Designing an antibody Fv against a DUF7693 domain-containing protein

The target was a DUF7693 domain-containing protein from Gammaproteobacteria: MPCVSSREAWQCLRDAALGILALDIVARLPDGQIEVHVDGWSLSLLLDGEGLACCTGCQSPDGRQADLEQWHRYGTNPVDHLSIWERDRIEQLLKPIPIPL

The starting antibody Fv was: VH: DVQLQESGPSLVKPSQTLSLTCSVTGDSITRIAWSWIRKFPGNRLEYMGYVDTYGDAIYNPSLKSRISITRDTSKNQYYLDLNSVTTEDTATYYCANYSLQYWGQGTLVTVSA VL: DIVLTQSPATLSVTPGNSVSLSCRASQSIEDELHWYQQKSHESPRLLIKYMSQRVSGIPSRFSGSGSGTDFTLSINSVETEDFGMYFCQQSLDPITTFGGGTKLEIK

Folding the sequences together gives this model.
């Protein structure tokens, strides 16, 4: 099965940052990984103390997959292609929602 | 199946507001961004703007303060208002999803005295 | 603003021959170039996305290629159903722009 390219995953994240595609949080893991869905894509995003660090893996709507090892072949992570503004928007979307009173 | 359908008046007088509705079936208007495009006589296409997943609108700068794109999530509809129209606004108006893969059938709006 | 310039404005071709349509961007748009067909009284139909990715259901005689600023839509062995308008569109800017179009007509 062909791998998802770093650019394809970046385009998905850019569209979420721009509000073109809705980003839904599916799970928050103790290690800082946040699992999200974007228009049938599944992505795992690592959020650390300095913000959005990387995308650790993804699955496309047609079932293609990729992770950090496969993206090493070309030296860039999907998150590395995001502008500062786009990165800030994704981080805002990943912040916990305050519990209503 | 995603379907889009434009509706609204086919004739608008100069200086008035052109108002159109896009009805979407088969998808939620909150899941992605949704667009308005127009085609002028002479086959020039102009992207007018979109409403995003948060309900905020982004507009073509050429239309500036004349354009408003809004939505009603309970009706699964989104809207175009174009103020202060002139005969230069005569065009076929289309609604489409943001990727411009699914288009409505288009509606011709003539601006004439 | 990113300007897309399409050439030629009109292309006359005999069915069975192959043609190439050009779209040039005023600045690099990477692979964010898409191609549409529009026949009379129809809505635009997406043919090729992201420079070279044929949309499901589009005949294999359509193909796209290019780099950064210069893009080509090729139609191998034009059929009578292919005549109409062709537009390129860039998506690098969220407020997208279209080329002026190429009319493909029977010779």
């Amino acid at each position: 099965m062909p791998c998802v390219s770093s650019r394809e995953a970046w385009q998905c994240l850019r569209d979420a940052a721009l509000g073109i595609l809705a980003l839904d949080i599916v799970a928050r893991l103790p290690d800082g990984q946040i699992e999200v869905h974007v228009d049938g894509w599944s992505l795992s995003l690592l959020l650390d103390g300095e913000g959005l660090a990387c995308c650790t893996g993804c699955q496309s709507p047609d079932g293609r997959q990729a992770d950090l090892e496969q993206w090493h072949r070309y030296g860039t992570n999907p998150v590395d292609h995001l502008s500062i503004w786009e990165r800030d928007r994704i981080e805002q979307l990943l912040k916990p929602i305050p519990i209503p009173l | 199946d995603v379907q889009l359908q434009e509706s609204g008046p086919s004739l608008v007088k100069p200086s008035q507001t052109l108002s159109l509705t896009c009805s979407v079936t088969g998808d939620s208007i909150t899941r992605i961004a949704w667009s308005w495009i127009r085609k002028f006589p002479g086959n020039r296409l102009e992207y007018m703007g979109y409403v995003d997943t948060y309900g905020d609108a982004i507009y073509n700068p050429s239309l500036k303060s004349r354009i408003s794109i809004t939505r009603d999530t309970s009706k699964n509809q989104y809207y175009l208002d174009l103020n202060s129209v002139t005969t230069e606004d005569t065009a076929t108006y289309y609604c489409a999803n943001y990727s411009l893969q699914y288009w409505g059938q288009g509606t011709l709006v003539t601006v004439s005295a | 603003d990113i300007v897309l310039t399409q050439s030629p404005a009109t292309l006359s071709v005999t069915p069975g021959n192959s043609v190439s349509l050009s779209c040039r961007a005023s600045q690099s748009i990477e692979d964010e170039l898409h191609w549409y067909q529009q026949k009379s009284h129809e809505s635009p139909r997406l043919l090729i996305k992201y420079m070279s990715q044929r949309v499901s259901g589009i005949p294999s005689r359509f193909s796209g290629s290019g780099s950064g600023t210069d893009f080509t839509l090729s139609i191998n062995s034009v059929e009578t159903e292919d005549f109409g308008m062709y537009f390129c569109q860039q998506s690098l800017d969220p407020i997208t722009t279209f080329g002026g179009g190429t009319k493909l007509e029977i010779k």

All structures were computed, and every effect on binding was inferred from those models rather than measured.

1. The first mutant, H:p.Thr53Leu/L:p.Glu30Ile, was predicted to bind more weakly than the start, our initial working design. (H: and L: mark the sequentially numbered heavy and light chains; target residues have no prefix.) H:Thr53, in CDR-H2, had hydrogen-bonded to the backbone of Gly19 and nestled against Gly19, Leu21 and Ala22, while L:Glu30 had only grazed Trp10. The mutant could not be placed reliably, perhaps because leucine fitted that target loop poorly.

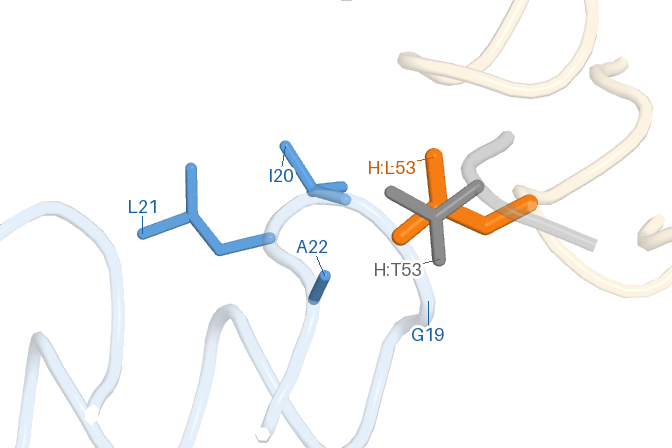
H:p.Thr53Leu beside Gly19, Ile20, Leu21 and Ala22, with the old side chain gray, the new one orange and target residues blue. Each close-up shows one of several predicted models, with close polar atoms joined by dashes; the text counts only contacts that most of the models share.

2. H:p.Asp52Met/H:p.Tyr98Leu/L:p.Glu32Leu also weakened predicted binding. H:Asp52 had rested against Gly19, H:Tyr98 of CDR-H3 against Ile20, and L:Glu32 of CDR-L1 had formed a salt bridge with Arg14. With three contacting side chains replaced and no dependable model of the complex, the blame could not be divided.

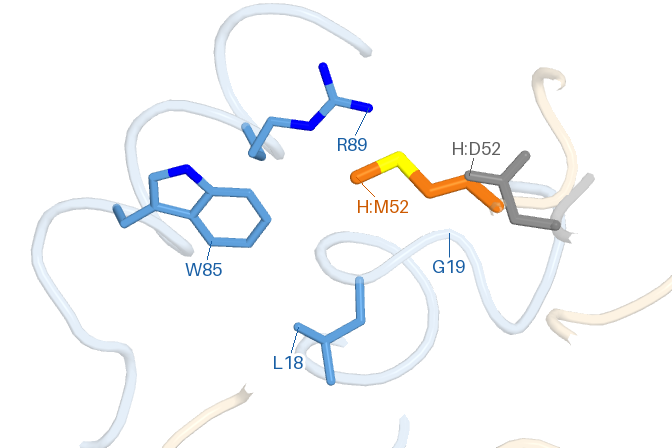
H:p.Asp52Met with target residues Leu18, Gly19, Trp85 and Arg89.

3. With H:p.Tyr50Arg/H:p.Asp52Tyr/H:p.Thr53Ser, the antibody was predicted to bind more weakly. These CDR-H2 positions had faced the stretch from Leu18 to Ala22, H:Tyr50 only brushing Leu18. The new contacts were uncertain, but a bulky ring beside Gly19 or the loss of threonine's methyl group may have spoiled a close fit.

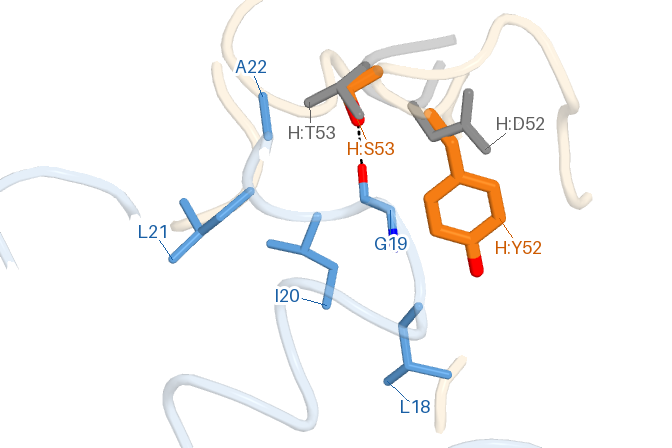
H:p.Asp52Tyr/H:p.Thr53Ser alongside target residues Leu18 through Ala22.

4. Next came H:p.Ala33Glu/L:p.Asp31Gln/L:p.Tyr50Thr, which was predicted to bind more weakly. H:Ala33, in CDR-H1, had sat against Ile20, their backbones joined by a hydrogen bond. L:Asp31 had paired with Arg7, and L:Tyr50 had just reached Gln11. No convincing arrangement emerged. Putting a charge beside hydrophobic Ile20 and removing one opposite Arg7 were both plausible costs.

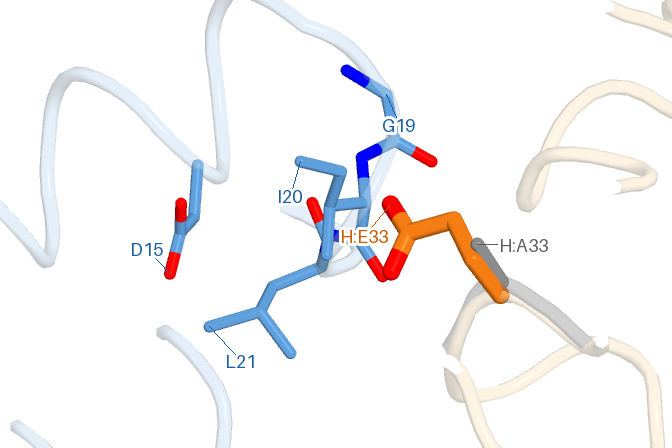
H:p.Ala33Glu, overlaid on the working design's pose, near Asp15, Gly19, Ile20 and Leu21.

5. For H:p.Thr53Arg/H:p.Tyr98Asn, the prediction was again weaker binding. A long, charged side chain replaced the compact threonine beside Gly19, Leu21 and Ala22, and a small amide replaced the ring on Ile20. Neither seemed suited to this largely nonpolar loop, although the model was too uncertain to show where they went.

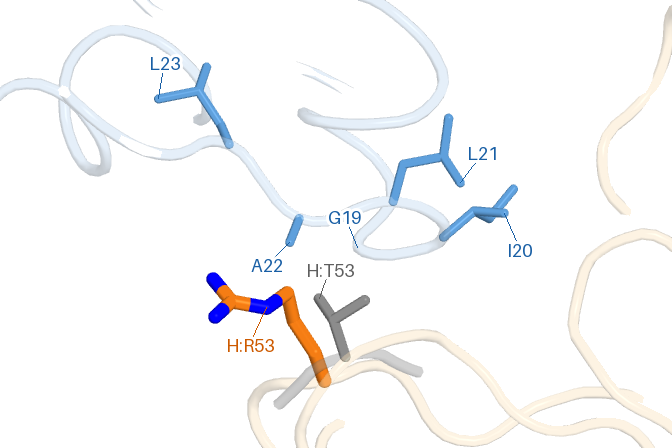
H:p.Thr53Arg next to target residues Gly19 through Leu23.

6. The mutant H:p.Ala33Ser/H:p.Asp52Gly/H:p.Tyr98Ser was predicted to bind more weakly, so the start remained the working design. All three original residues had leaned on Gly19 or Ile20. The serines probably offered Ile20 less nonpolar surface, and glycine may have loosened CDR-H2, but there was no trustworthy structure to check this against.

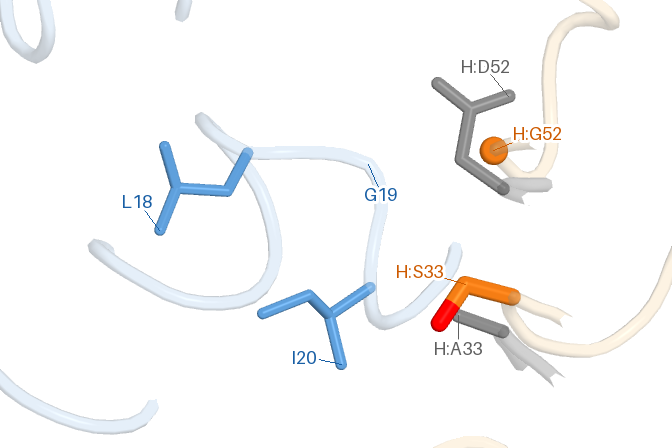
H:p.Ala33Ser/H:p.Asp52Gly with target residues Leu18, Gly19 and Ile20.

7. H:p.Ser99Tyr/L:p.Leu92Glu was predicted to bind far more tightly and became the working design. H:Ser99, in CDR-H3, had made no consistent contact, whereas tyrosine lay against Ile20 and Leu21 and hydrogen-bonded to Asp15. A ring tipped with a hydroxyl suits such a nonpolar patch bordered by an acid. L:Glu92, like the leucine before it, only skimmed Arg14, and L:Glu32 gained a salt bridge to Arg7. The tyrosine looked the likelier contributor, though neither change was tested alone.

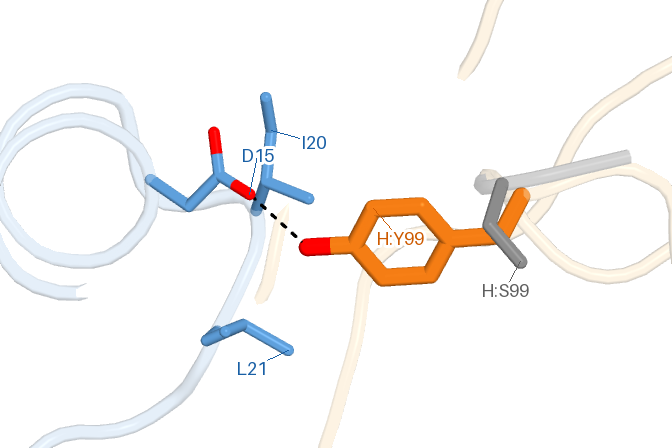
H:p.Ser99Tyr with target residues Asp15, Ile20 and Leu21.

8. Against this new working design, H:p.Arg31Lys/H:p.Tyr99Trp was predicted to bind more weakly. Tryptophan still covered Ile20 and Leu21 but made no hydrogen bond to Asp15. Lysine kept the backbone bond to Ala22 but not arginine's salt bridge to Asp39. H:Ile32 also lost its contact with Leu21, and L:Glu30 and L:Glu32 their bridges to Arg7. Preserving charge and aromatic character was apparently not enough.

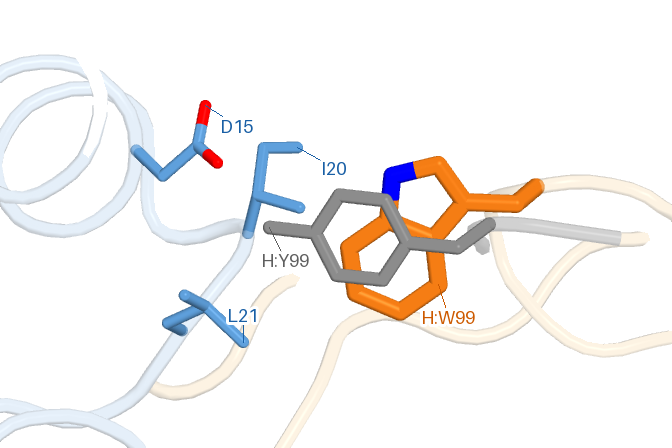
H:p.Tyr99Trp beside target residues Asp15, Ile20 and Leu21.

9. H:p.Ala33Asn/L:p.Tyr50Ser/L:p.Ser91Val made predicted binding far weaker. The two light-chain residues had made only glancing contact, with Gln11 and Arg14 respectively, whereas H:Ala33 had held Ile20 closely. Asparagine may have been too large or polar for that spot, but without a reliable pose this remained a guess.

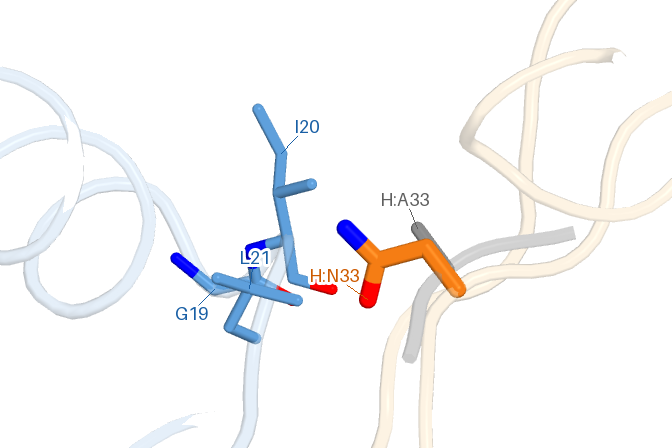
H:p.Ala33Asn, overlaid on the working design's pose, near Gly19, Ile20 and Leu21.

10. With H:p.Thr53Val/L:p.Ile29Val/L:p.Glu32Leu, the antibody was predicted to bind more tightly, and all three changes were carried forward. Valine, branched like threonine, kept the backbone-to-backbone bond with Gly19 and the fit against Gly19, Leu21 and Ala22. The hydroxyl's bond disappeared, suggesting that shape mattered more here. L:Leu32 traded salt bridges to Arg7 and Arg14 for light contact with those residues, Trp10 and Gln11. L:Val29 stayed off the target, while the backbone of L:Ser91 gained a hydrogen bond to Arg14. The contacts did not single out a cause.

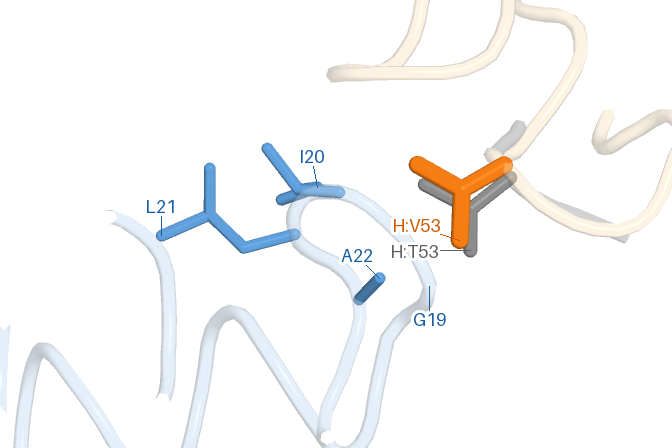
H:p.Thr53Val with target residues Gly19, Ile20, Leu21 and Ala22.

11. H:p.Tyr50Ser/L:p.Glu92Ala was predicted to bind more weakly than the updated working design. By now H:Tyr50 was hydrogen-bonding to the backbone of Leu18 and pressing on Ile20, and serine did neither. L:Ala92 retained the backbone bond to Arg14, and H:Tyr54 picked up contact with Gly19. The missing tyrosine was the more visible loss, though removing a negative charge near Arg14 could have contributed.

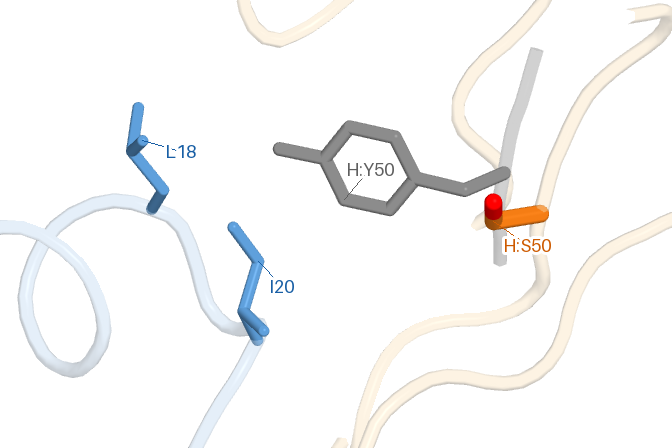
H:p.Tyr50Ser with target residues Leu18 and Ile20.

12. Predicted binding for H:p.Asp56Asn/L:p.Glu30Asp/L:p.Ser91Thr was essentially unchanged, and the working design stood. The shorter L:Asp30 still paired with Arg7, L:Thr91 still bonded to Arg14 through its backbone, and H:Asn56 had no steady partner, like the aspartate before it. H:Tyr50 lost its contact with Ile20 at no evident net cost.

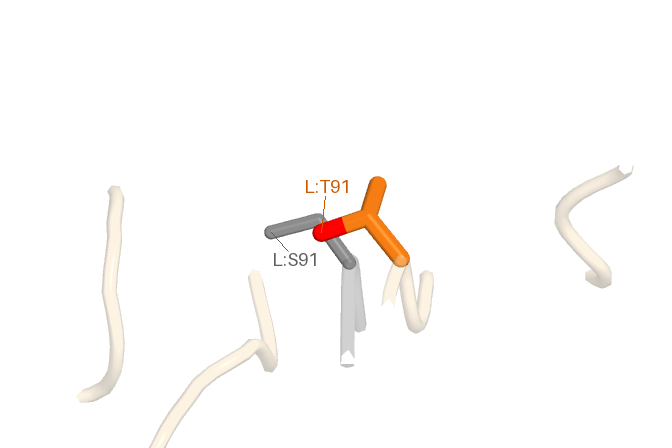
L:p.Ser91Thr, with no target residue near enough to be drawn.

13. The pair H:p.Arg31Leu/H:p.Tyr98Leu was predicted to bind far more weakly. Leucine could not reproduce arginine's salt bridge to Asp39, nor offer Ile20 the flat face of a tyrosine. Either loss might have mattered, and the modelled complex was too doubtful to distinguish them.

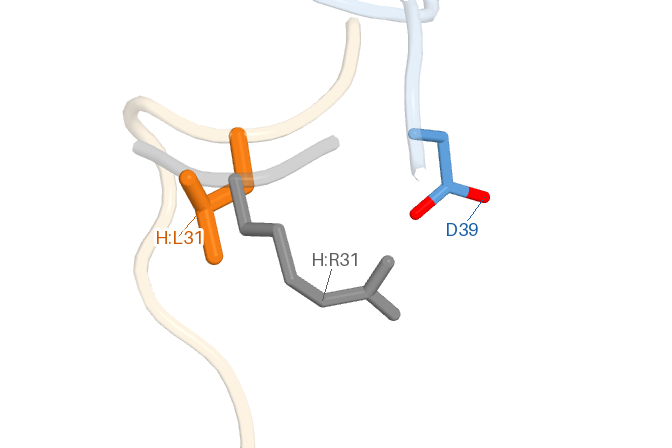
H:p.Arg31Leu with target residue Asp39.

14. For H:p.Ile32Leu/H:p.Tyr98Ile/L:p.Leu32Asn, predicted binding was also far weaker. H:Ile98 still met Ile20, and L:Asn32 gained a hydrogen bond to Gln11, but H:Leu32 only grazed Leu21, where isoleucine had fitted closely. H:Arg31 moved from Asp39 to Asp24 and bonded to the Ala22 backbone, and H:Tyr54 reached Gly19. Meanwhile, H:Tyr50 and H:Tyr99 lost their hydrogen bonds to Leu18 and Asp15. The interface seemed to have shifted, with the new contacts failing to compensate.

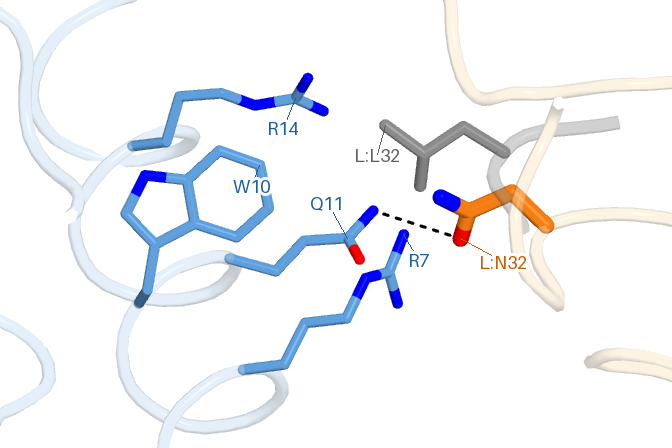
L:p.Leu32Asn among target residues Arg7, Trp10, Gln11 and Arg14.

15. H:p.Trp34Lys/H:p.Tyr54Ser/H:p.Ala57Gly was predicted to bind about as tightly as the working design and was not kept. Of the three residues, only H:Tyr54 had steadily touched the target, at Leu93, and serine gave up this apparently dispensable contact. H:Arg31 again swapped Asp39 for Asp24 and engaged Ala22, while L:Ser91 lost its bond to Arg14. Gains and losses may have cancelled.

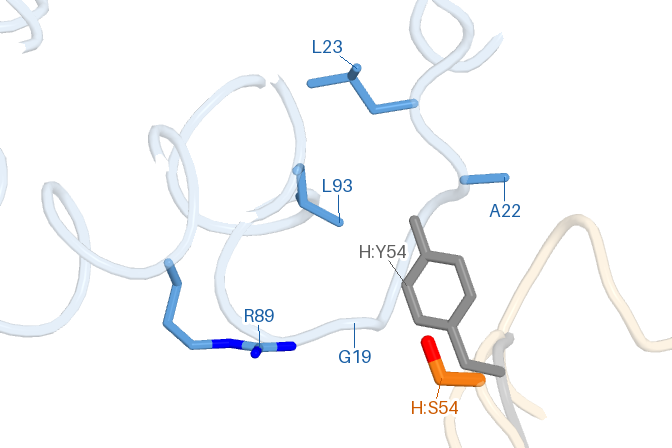
H:p.Tyr54Ser with target residues Gly19, Ala22, Leu23, Arg89 and Leu93.

The best design overall was mutant 10, which carried H:p.Thr53Val/H:p.Ser99Tyr/L:p.Ile29Val/L:p.Glu32Leu/L:p.Leu92Glu. Its interface was modelled with confidence, and it was predicted to bind far more tightly than the start.

Its sequence was: VH: DVQLQESGPSLVKPSQTLSLTCSVTGDSITRIAWSWIRKFPGNRLEYMGYVDVYGDAIYNPSLKSRISITRDTSKNQYYLDLNSVTTEDTATYYCANYYLQYWGQGTLVTVSA VL: DIVLTQSPATLSVTPGNSVSLSCRASQSVEDLLHWYQQKSHESPRLLIKYMSQRVSGIPSRFSGSGSGTDFTLSINSVETEDFGMYFCQQSEDPITTFGGGTKLEIK

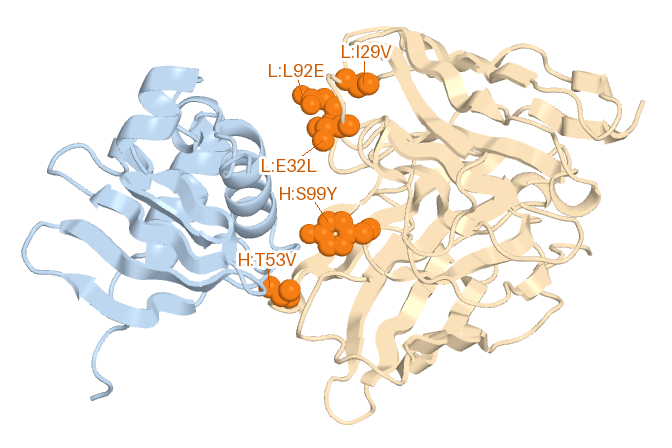
The whole final complex, with the target pale blue, the antibody pale orange and side chains that differ from the start as orange spheres.

So what did this target want? The predictions favored a heavy chain fitted closely around the loop from Gly19 to Ala22. Small H:Ala33 and compact, beta-branched H:Val53 bonded backbone to backbone with Ile20 and Gly19, supported by H:Ile32 on Leu21 and H:Asp52 on Gly19. The rings of H:Tyr50, H:Tyr98 and H:Tyr99 gathered around Ile20, with H:Tyr50 also bonding to Leu18 and H:Tyr99 to Asp15.

Around that core, the favored design matched charges, setting H:Arg31 against Asp39 and the acids L:Glu30 and L:Asp31 against Arg7. Arg14 was held by the backbones of L:Ser91 and L:Glu92, and L:Pro94 covered Leu18. Not every salt bridge was needed, as L:Leu32 showed, and H:Tyr54 appeared replaceable.

The predictions argued against larger or polar replacements for H:Ala33, side chains without beta branching in place of H:Val53, and giving up H:Arg31, H:Asp52 or any of the three tyrosines around Ile20. Because every mutant combined changes, each of these preferences remained an inference.